A minibinder for a serine hydrolase, one candidate at a time

The surface this binder covered, on a serine hydrolase family protein from Hyphomicrobiales, consisted of an exposed strand edge, a neighbouring helix with hydrophobic and charged side chains, and the loops around them. The binder was a 67-residue minibinder with four strands and a helix.

Target sequence: MQRFILPGWHGSGAEHWQRLWLRHDPAAVIVEQDDWANPDREAWLARLDAALAGADDAMLIAHSLGVLLVAHHAMARPFSPVRAAFLVAPGDVDLHAPTNPPIASFAPVPRARLPYPSTMVLSRTDPHMSFARSTELARDFGSSIVDLDDAGHINVDSGFGPWPLGFELADALQKRCKE

Starting binder: MPEIEEISLVNQLDRKGNPVLIRIVEYDDGNLLIYQYDPDRDEWRRIGRGRDPDAAARYERRRREAQ

Here is the predicted structure of the unmutated complex.
Amino acid sequence: MQRFILPGWHGSGAEHWQRLWLRHDPAAVIVEQDDWANPDREAWLARLDAALAGADDAMLIAHSLGVLLVAHHAMARPFSPVRAAFLVAPGDVDLHAPTNPPIASFAPVPRARLPYPSTMVLSRTDPHMSFARSTELARDFGSSIVDLDDAGHINVDSGFGPWPLGFELADALQKRCKE
Amino acid sequence: MPEIEEISLVNQLDRKGNPVLIRIVEYDDGNLLIYQYDPDRDEWRRIGRGRDPDAAARYERRRREAQ
Repeated sequence: MQRFILPGWHGSGAEHWQRLWLRHDPAAVIVEQDDWANPDREAWLARLDAALAGADDAMLIAHSLGVLLVAHHAMARPFSPVRAAFLVAPGDVDLHAPTNPPIASFAPVPRARLPYPSTMVLSRTDPHMSFARSTELARDFGSSIVDLDDAGHINVDSGFGPWPLGFELADALQKRCKE
Repeated sequence: MPEIEEISLVNQLDRKGNPVLIRIVEYDDGNLLIYQYDPDRDEWRRIGRGRDPDAAARYERRRREAQ
């Protein structure tokens, strides 16, 4: 299953676990966006569509706002090659969009069950989405939950440059899809 | 609760240069416990927990196929 990496708002820098992912899975593709600072839902969907063109079975590897891109894509593209999603530290776009115009096109988040298996990795200390709200989002998506307790936003600032557990959890998700 | 236990050696190093050993303990009710080996203390430290609502069905399917 080929893996497509979806960074969030402002992208993922060279020391982020999403960029380091390529060292362990060089076949993975980072889906590049034209404007990481001013995300536009339709533009980001179009880049994801282009990246998935000609893919067989795909897994999405998403962080923060990228998790919401997965939800929008799932609802807008019912016949895509996506077969699983690994969803890390979702951004609370519904709460924050009223005061953050650059992310406004990602609100409201579709609250429907994803049409494929998914794992959502959560932190109880995420400054961008409360654990209670992210747990509700995981239930709406039908995601398995992995709770890392005090993990911040699961990014470089919270100690998640190298992230071996993330790679193992994505492999475990892939094994579930073959069952 | 029967448990399904998996130990993995991740082909990566931690921040101190030690090999990373991850233990994921899955139960048939969908609960997960996640441990990383601490070589300095010779113990498994819990680093996370999870819940997989589909594990019961998956466990039953594996059991049938193994017969």

The binder's fourth strand paired with target I145 and D147, while its sheet lay against P164, L165 and E168 on the target helix. All structures and effects on binding described here were computed, and none was measured. Each candidate was made from the best design so far and compared with it.

The first candidate was R51->F, in the fourth strand, where arginine shared a backbone hydrogen bond with target I145. With this mutation the complex was predicted to be more stable, and it was kept. Phenylalanine made the same bond, so the contacts did not explain the gain.

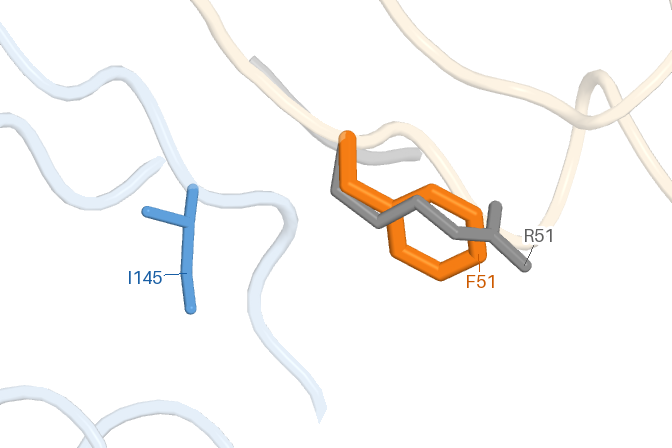
R51->F beside target I145, with the old side chain in gray, the new one in orange and the target in blue. Here and below, any dashes link polar atoms that lie close in one sampled model; the text counts only contacts that most of the models share.

I47->F changed a fourth-strand isoleucine that rested on target L165. Introducing it sharply decreased predicted affinity, and I47 stayed. No reliable binding pose emerged, perhaps because the rigid ring was too large for the space beside L165.

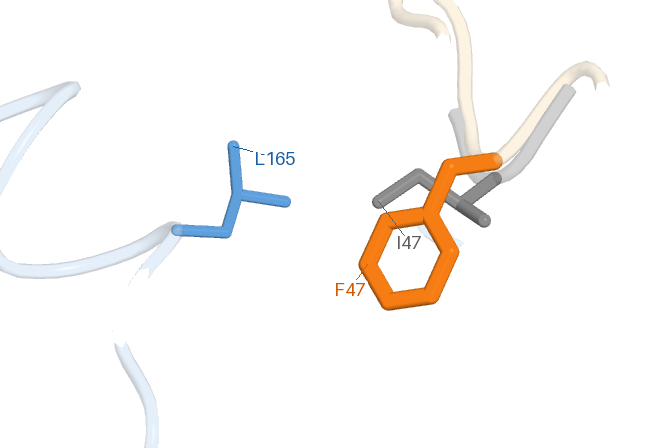
I47->F with target L165.

F51->H returned to the residue paired with target I145. Afterwards, predicted affinity was about the same, and F51 remained. Histidine preserved the hydrogen bond, which needs only backbone atoms.

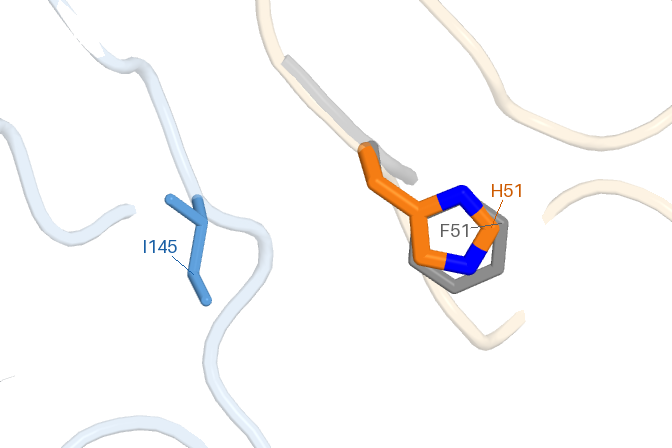
F51->H with target I145.

V10->L lengthened a first-strand side chain lying against target P164 and E168. Against the best design so far, modelled binding was roughly equivalent, so V10 stayed. Leucine touched the same two residues, suggesting that the extra carbon fitted but added little.

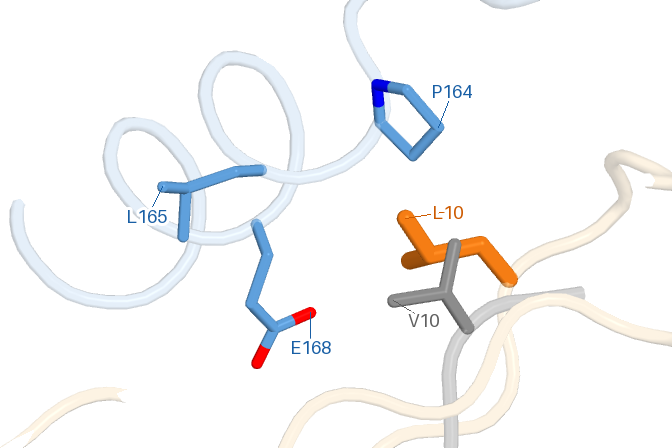
V10->L with target P164, L165 and E168.

I22->L + R49->S altered a second-strand contact with target L165 and a fourth-strand arginine that both leaned on target D147 and bonded to its backbone. The pair was predicted to bind more tightly and was carried forward. L22 reached target E168 as well as L165, while S49 kept only the backbone bond. Better packing may have helped, as may removing a positive charge that had started out near target R124, but neither mutation was tried alone.

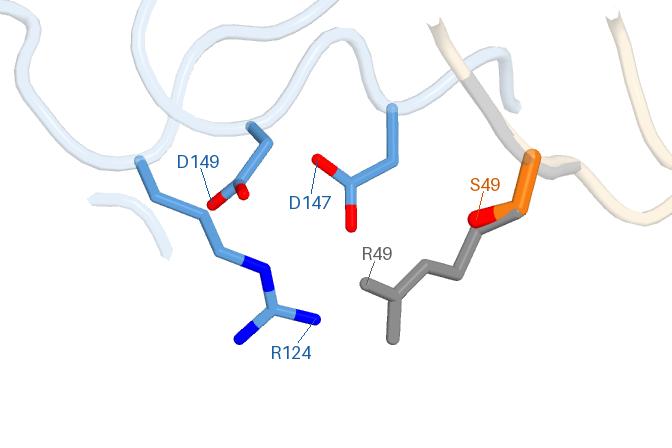
R49->S with target R124, D147 and D149.

Q12->S + D52->W replaced a first-strand glutamine touching target H24 and P164, and a loop aspartate that touched target S144 and formed a salt bridge with R176. The complex was predicted to be far less stable, and both were dropped. The binder could not be placed with confidence. Tryptophan cannot replace the salt bridge and serine has less reach than glutamine, so either could have been responsible.

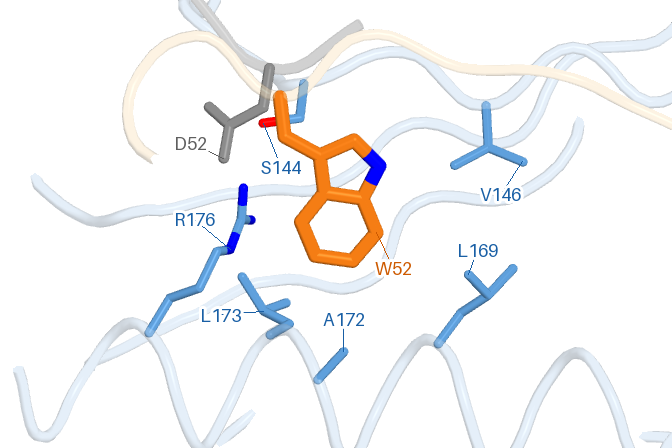
D52->W with target S144, V146, L169, A172, L173 and R176.

N11->P + L33->A changed a first-strand asparagine that grazed target H24 and a third-strand leucine with no consistent target contact. Introducing them decreased computed affinity, and neither was kept. Neither new residue engaged the target steadily. The cost may have been in the binder's own fold, since proline disrupts strand hydrogen bonding and alanine removes hydrophobic bulk.

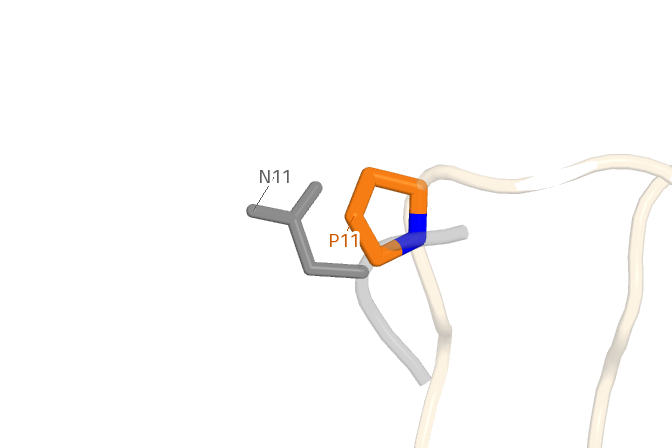
N11->P, with the earlier binder overlaid on the new pose and no target residue near enough to draw.

F51->L + R61->K changed the partner of target I145 and a helix arginine that just brushed target E179. Predicted affinity was then much lower, and the pair was discarded. Both contacts survived, but binder D52 lost its packing against target S144, and binder D54 lost a salt bridge to target R113. The neighbouring loop and helix may have shifted, though which mutation mattered was unclear.

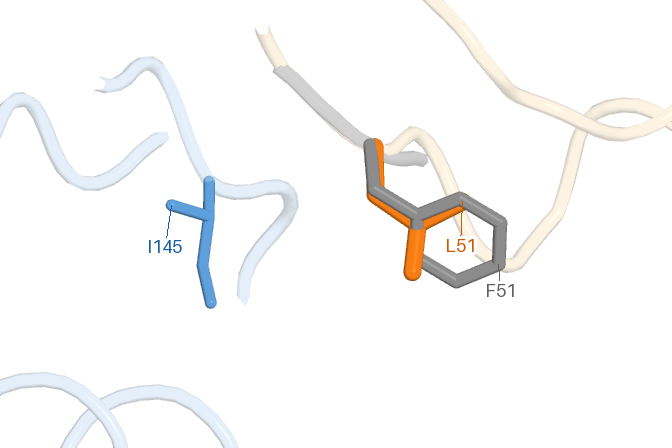
F51->L with target I145.

G50->R + D54->Y replaced a fourth-strand glycine in light contact with target I145, V146 and D147, and the helix aspartate paired with target R113. Compared with the best design so far, modelled binding was far weaker, and neither was retained. There was no dependable pose to inspect. Arginine could have crowded the paired strands, and tyrosine removed the charge that complemented R113.

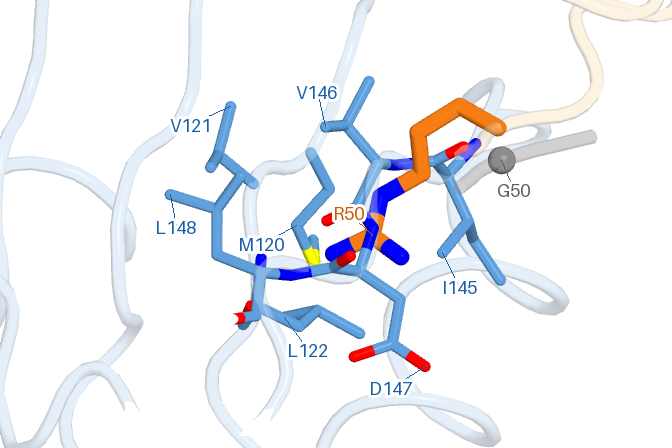
G50->R overlaid on the earlier pose, with target M120 to L122 and I145 to L148.

S49->Y put a large ring on the residue bonded to the backbone of target D147. It was expected to leave the binder holding less tightly, so S49 stayed. The bond persisted and tyrosine added no contact, which suggested that this site had little use for bulk.

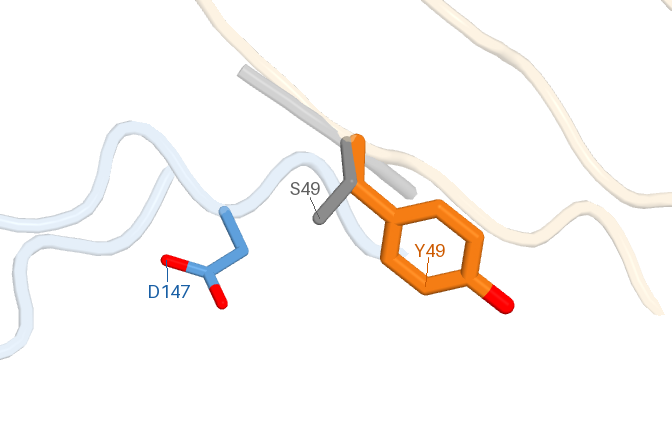
S49->Y with target D147.

E6->W + N11->H changed two first-strand residues, one forming a salt bridge with target K175 and the other skimming target H24. With both in place, the complex was predicted to be more stable, and this became the best design so far. W6 lay on target A172, while H11 only grazed P164. Binder Q12 gained a hydrogen bond to the backbone of target L165, and binder I24 met L165 and L169. In exchange, binder Q12, V20 and L22 lost their packing against target H24, P164 and E168, respectively. The sheet seemed to have settled differently on the helix, an effect that could not be assigned to either mutation alone.

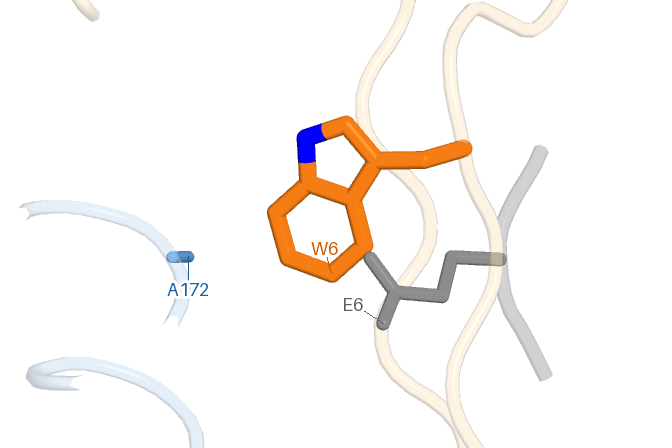
E6->W with target A172, the earlier binder overlaid on the new pose.

Q12->L + D52->L replaced the glutamine contacting target P164 and L165, and the aspartate contacting target S144 and R176. Introducing the leucines greatly decreased predicted affinity, and they were dropped. No trustworthy pose was found, plausibly because leucine side chains could supply neither the hydrogen bond nor the salt bridge.

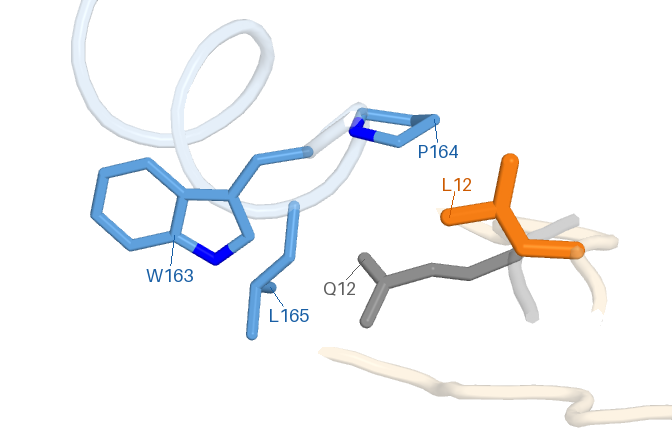
Q12->L overlaid on the earlier pose, with target W163, P164 and L165.

Q12->M changed only that glutamine, which sat on target P164 and bonded to the L165 backbone. Afterwards, computed affinity was far lower, and Q12 stayed. Methionine touched target H24, P164 and F167, and binder R15 gained a bond to the target G159 backbone. However, the L165 bond vanished, binder W6 left target A172, and binder I24 left L169. The new contacts apparently could not make up for those losses.

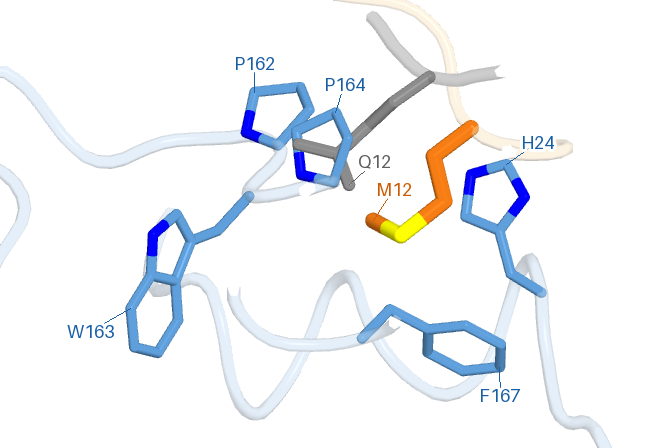
Q12->M with target H24, P162, W163, P164 and F167, the earlier binder overlaid on the new pose.

R15->L + F51->M replaced a loop arginine, which bonded to the backbones of target D150 and S158 and formed a salt bridge with D150, along with the partner of target I145. Modelled binding was about equivalent to the best design so far, which stayed unchanged. L15 rested on target G159 and M51 kept the backbone bond. Binder I24 lost target L169, and binder R58 moved off target R176, giving up packing but easing a likely repulsion. These changes may have cancelled out.

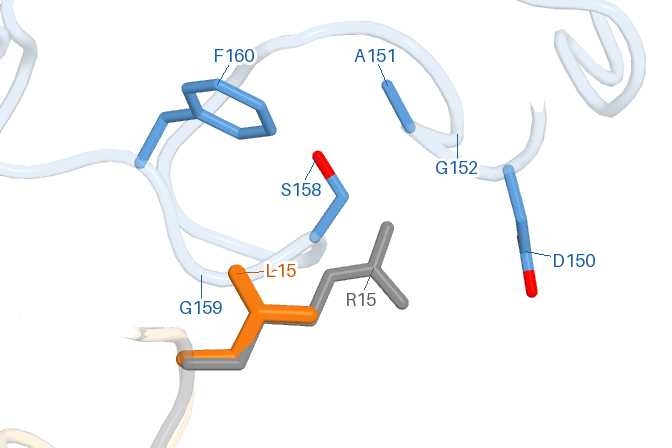
R15->L with target D150 to G152 and S158 to F160.

Q12->E swapped the amide contacting target P164 and L165 for a similarly sized acid. It was predicted to loosen binding and was not kept. Glutamate only skimmed target H24 and P162 to P164. Binder R15 and V20 gained contacts with target G159 and P164, but binder I24 lost L165 and L169. A likely reason is that charged glutamate cannot donate a hydrogen bond as glutamine does.

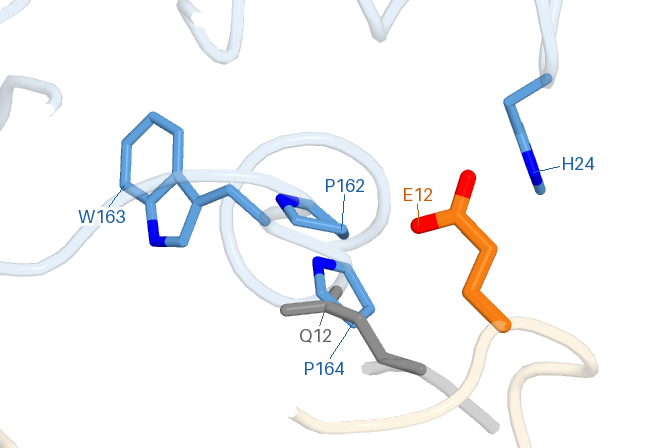
Q12->E with target H24 and P162 to P164, the earlier binder overlaid on the new pose.

R62->V removed a helix arginine that lay against target E179 in a salt bridge. The resulting complex was predicted to be less stable, so R62 remained. Valine made no lasting target contact. Binder R15 gained packing against target S158, but binder W6, S8 and I24 lost contacts with target A172, E168 and L169, hinting that the arginine had helped position the sheet.

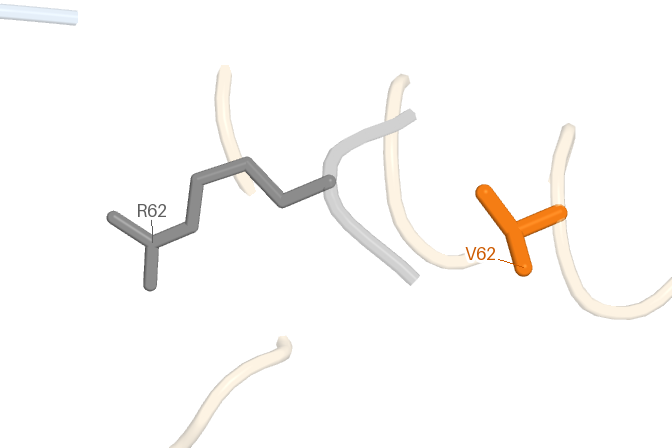
R62->V, with the earlier binder overlaid on the new pose and no target residue near enough to draw.

E26->K reversed the charge of a second-strand residue at the fringe of target R176. Introducing it increased predicted affinity, and it was kept. Lysine had no regular target partner, binder I24 lost target L169, and binder R58 no longer sat against target R176. Relief of that like-charge pairing might have helped, but the contacts gave no clear explanation.

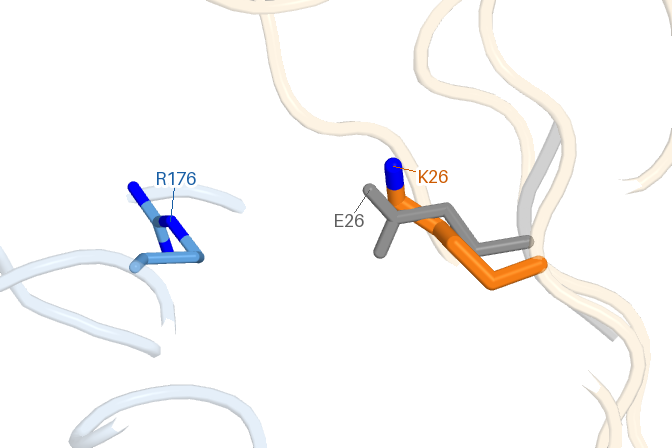
E26->K with target R176.

The best design overall carried E6->W + N11->H + I22->L + E26->K + R49->S + R51->F. Its interface was modelled with confidence, and it was predicted to bind far better than the start.

Final binder: MPEIEWISLVHQLDRKGNPVLLRIVKYDDGNLLIYQYDPDRDEWRRIGSGFDPDAAARYERRRREAQ

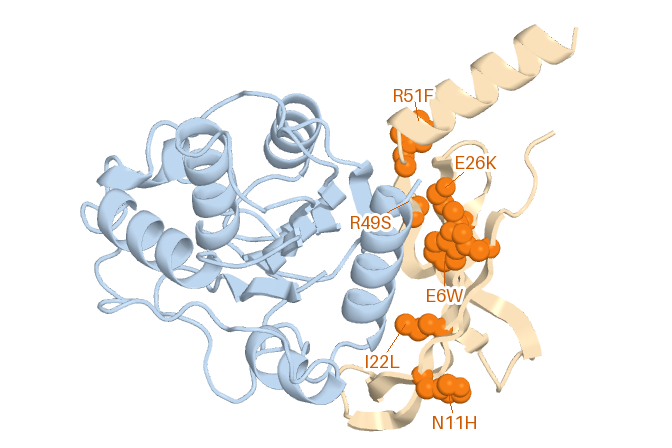
The whole final complex, with the target in pale blue, the binder in pale orange and side chains that differ from the start as orange spheres.

For this target, the predictions favored a binder that paired backbone to backbone with target I145 and D147, using small residues at binder positions 49 and 50 and phenylalanine or histidine at 51. Methionine at 51 was tolerated in one paired mutation, while leucine fared badly in another. They also favored aliphatic side chains at binder positions 10, 22, 24 and 34 around target L165, and tryptophan at 6 over target A172, tested only together with H11.

Around that patch, the preferred contacts were polar: binder Q12 bonded to the target L165 backbone, binder S8 to target E168, and binder D52 and D54 paired with target R176 and R113. Lysine was preferred to glutamate at binder position 26, and arginine to valine at 62, although neither was among the final contacts. The predictions argued against phenylalanine at 47, tyrosine at 49 and replacing Q12. On the less direct evidence of paired mutations, they also argued against losing either aspartate, enlarging G50, or risking the binder's sheet with proline at 11 and alanine at 33.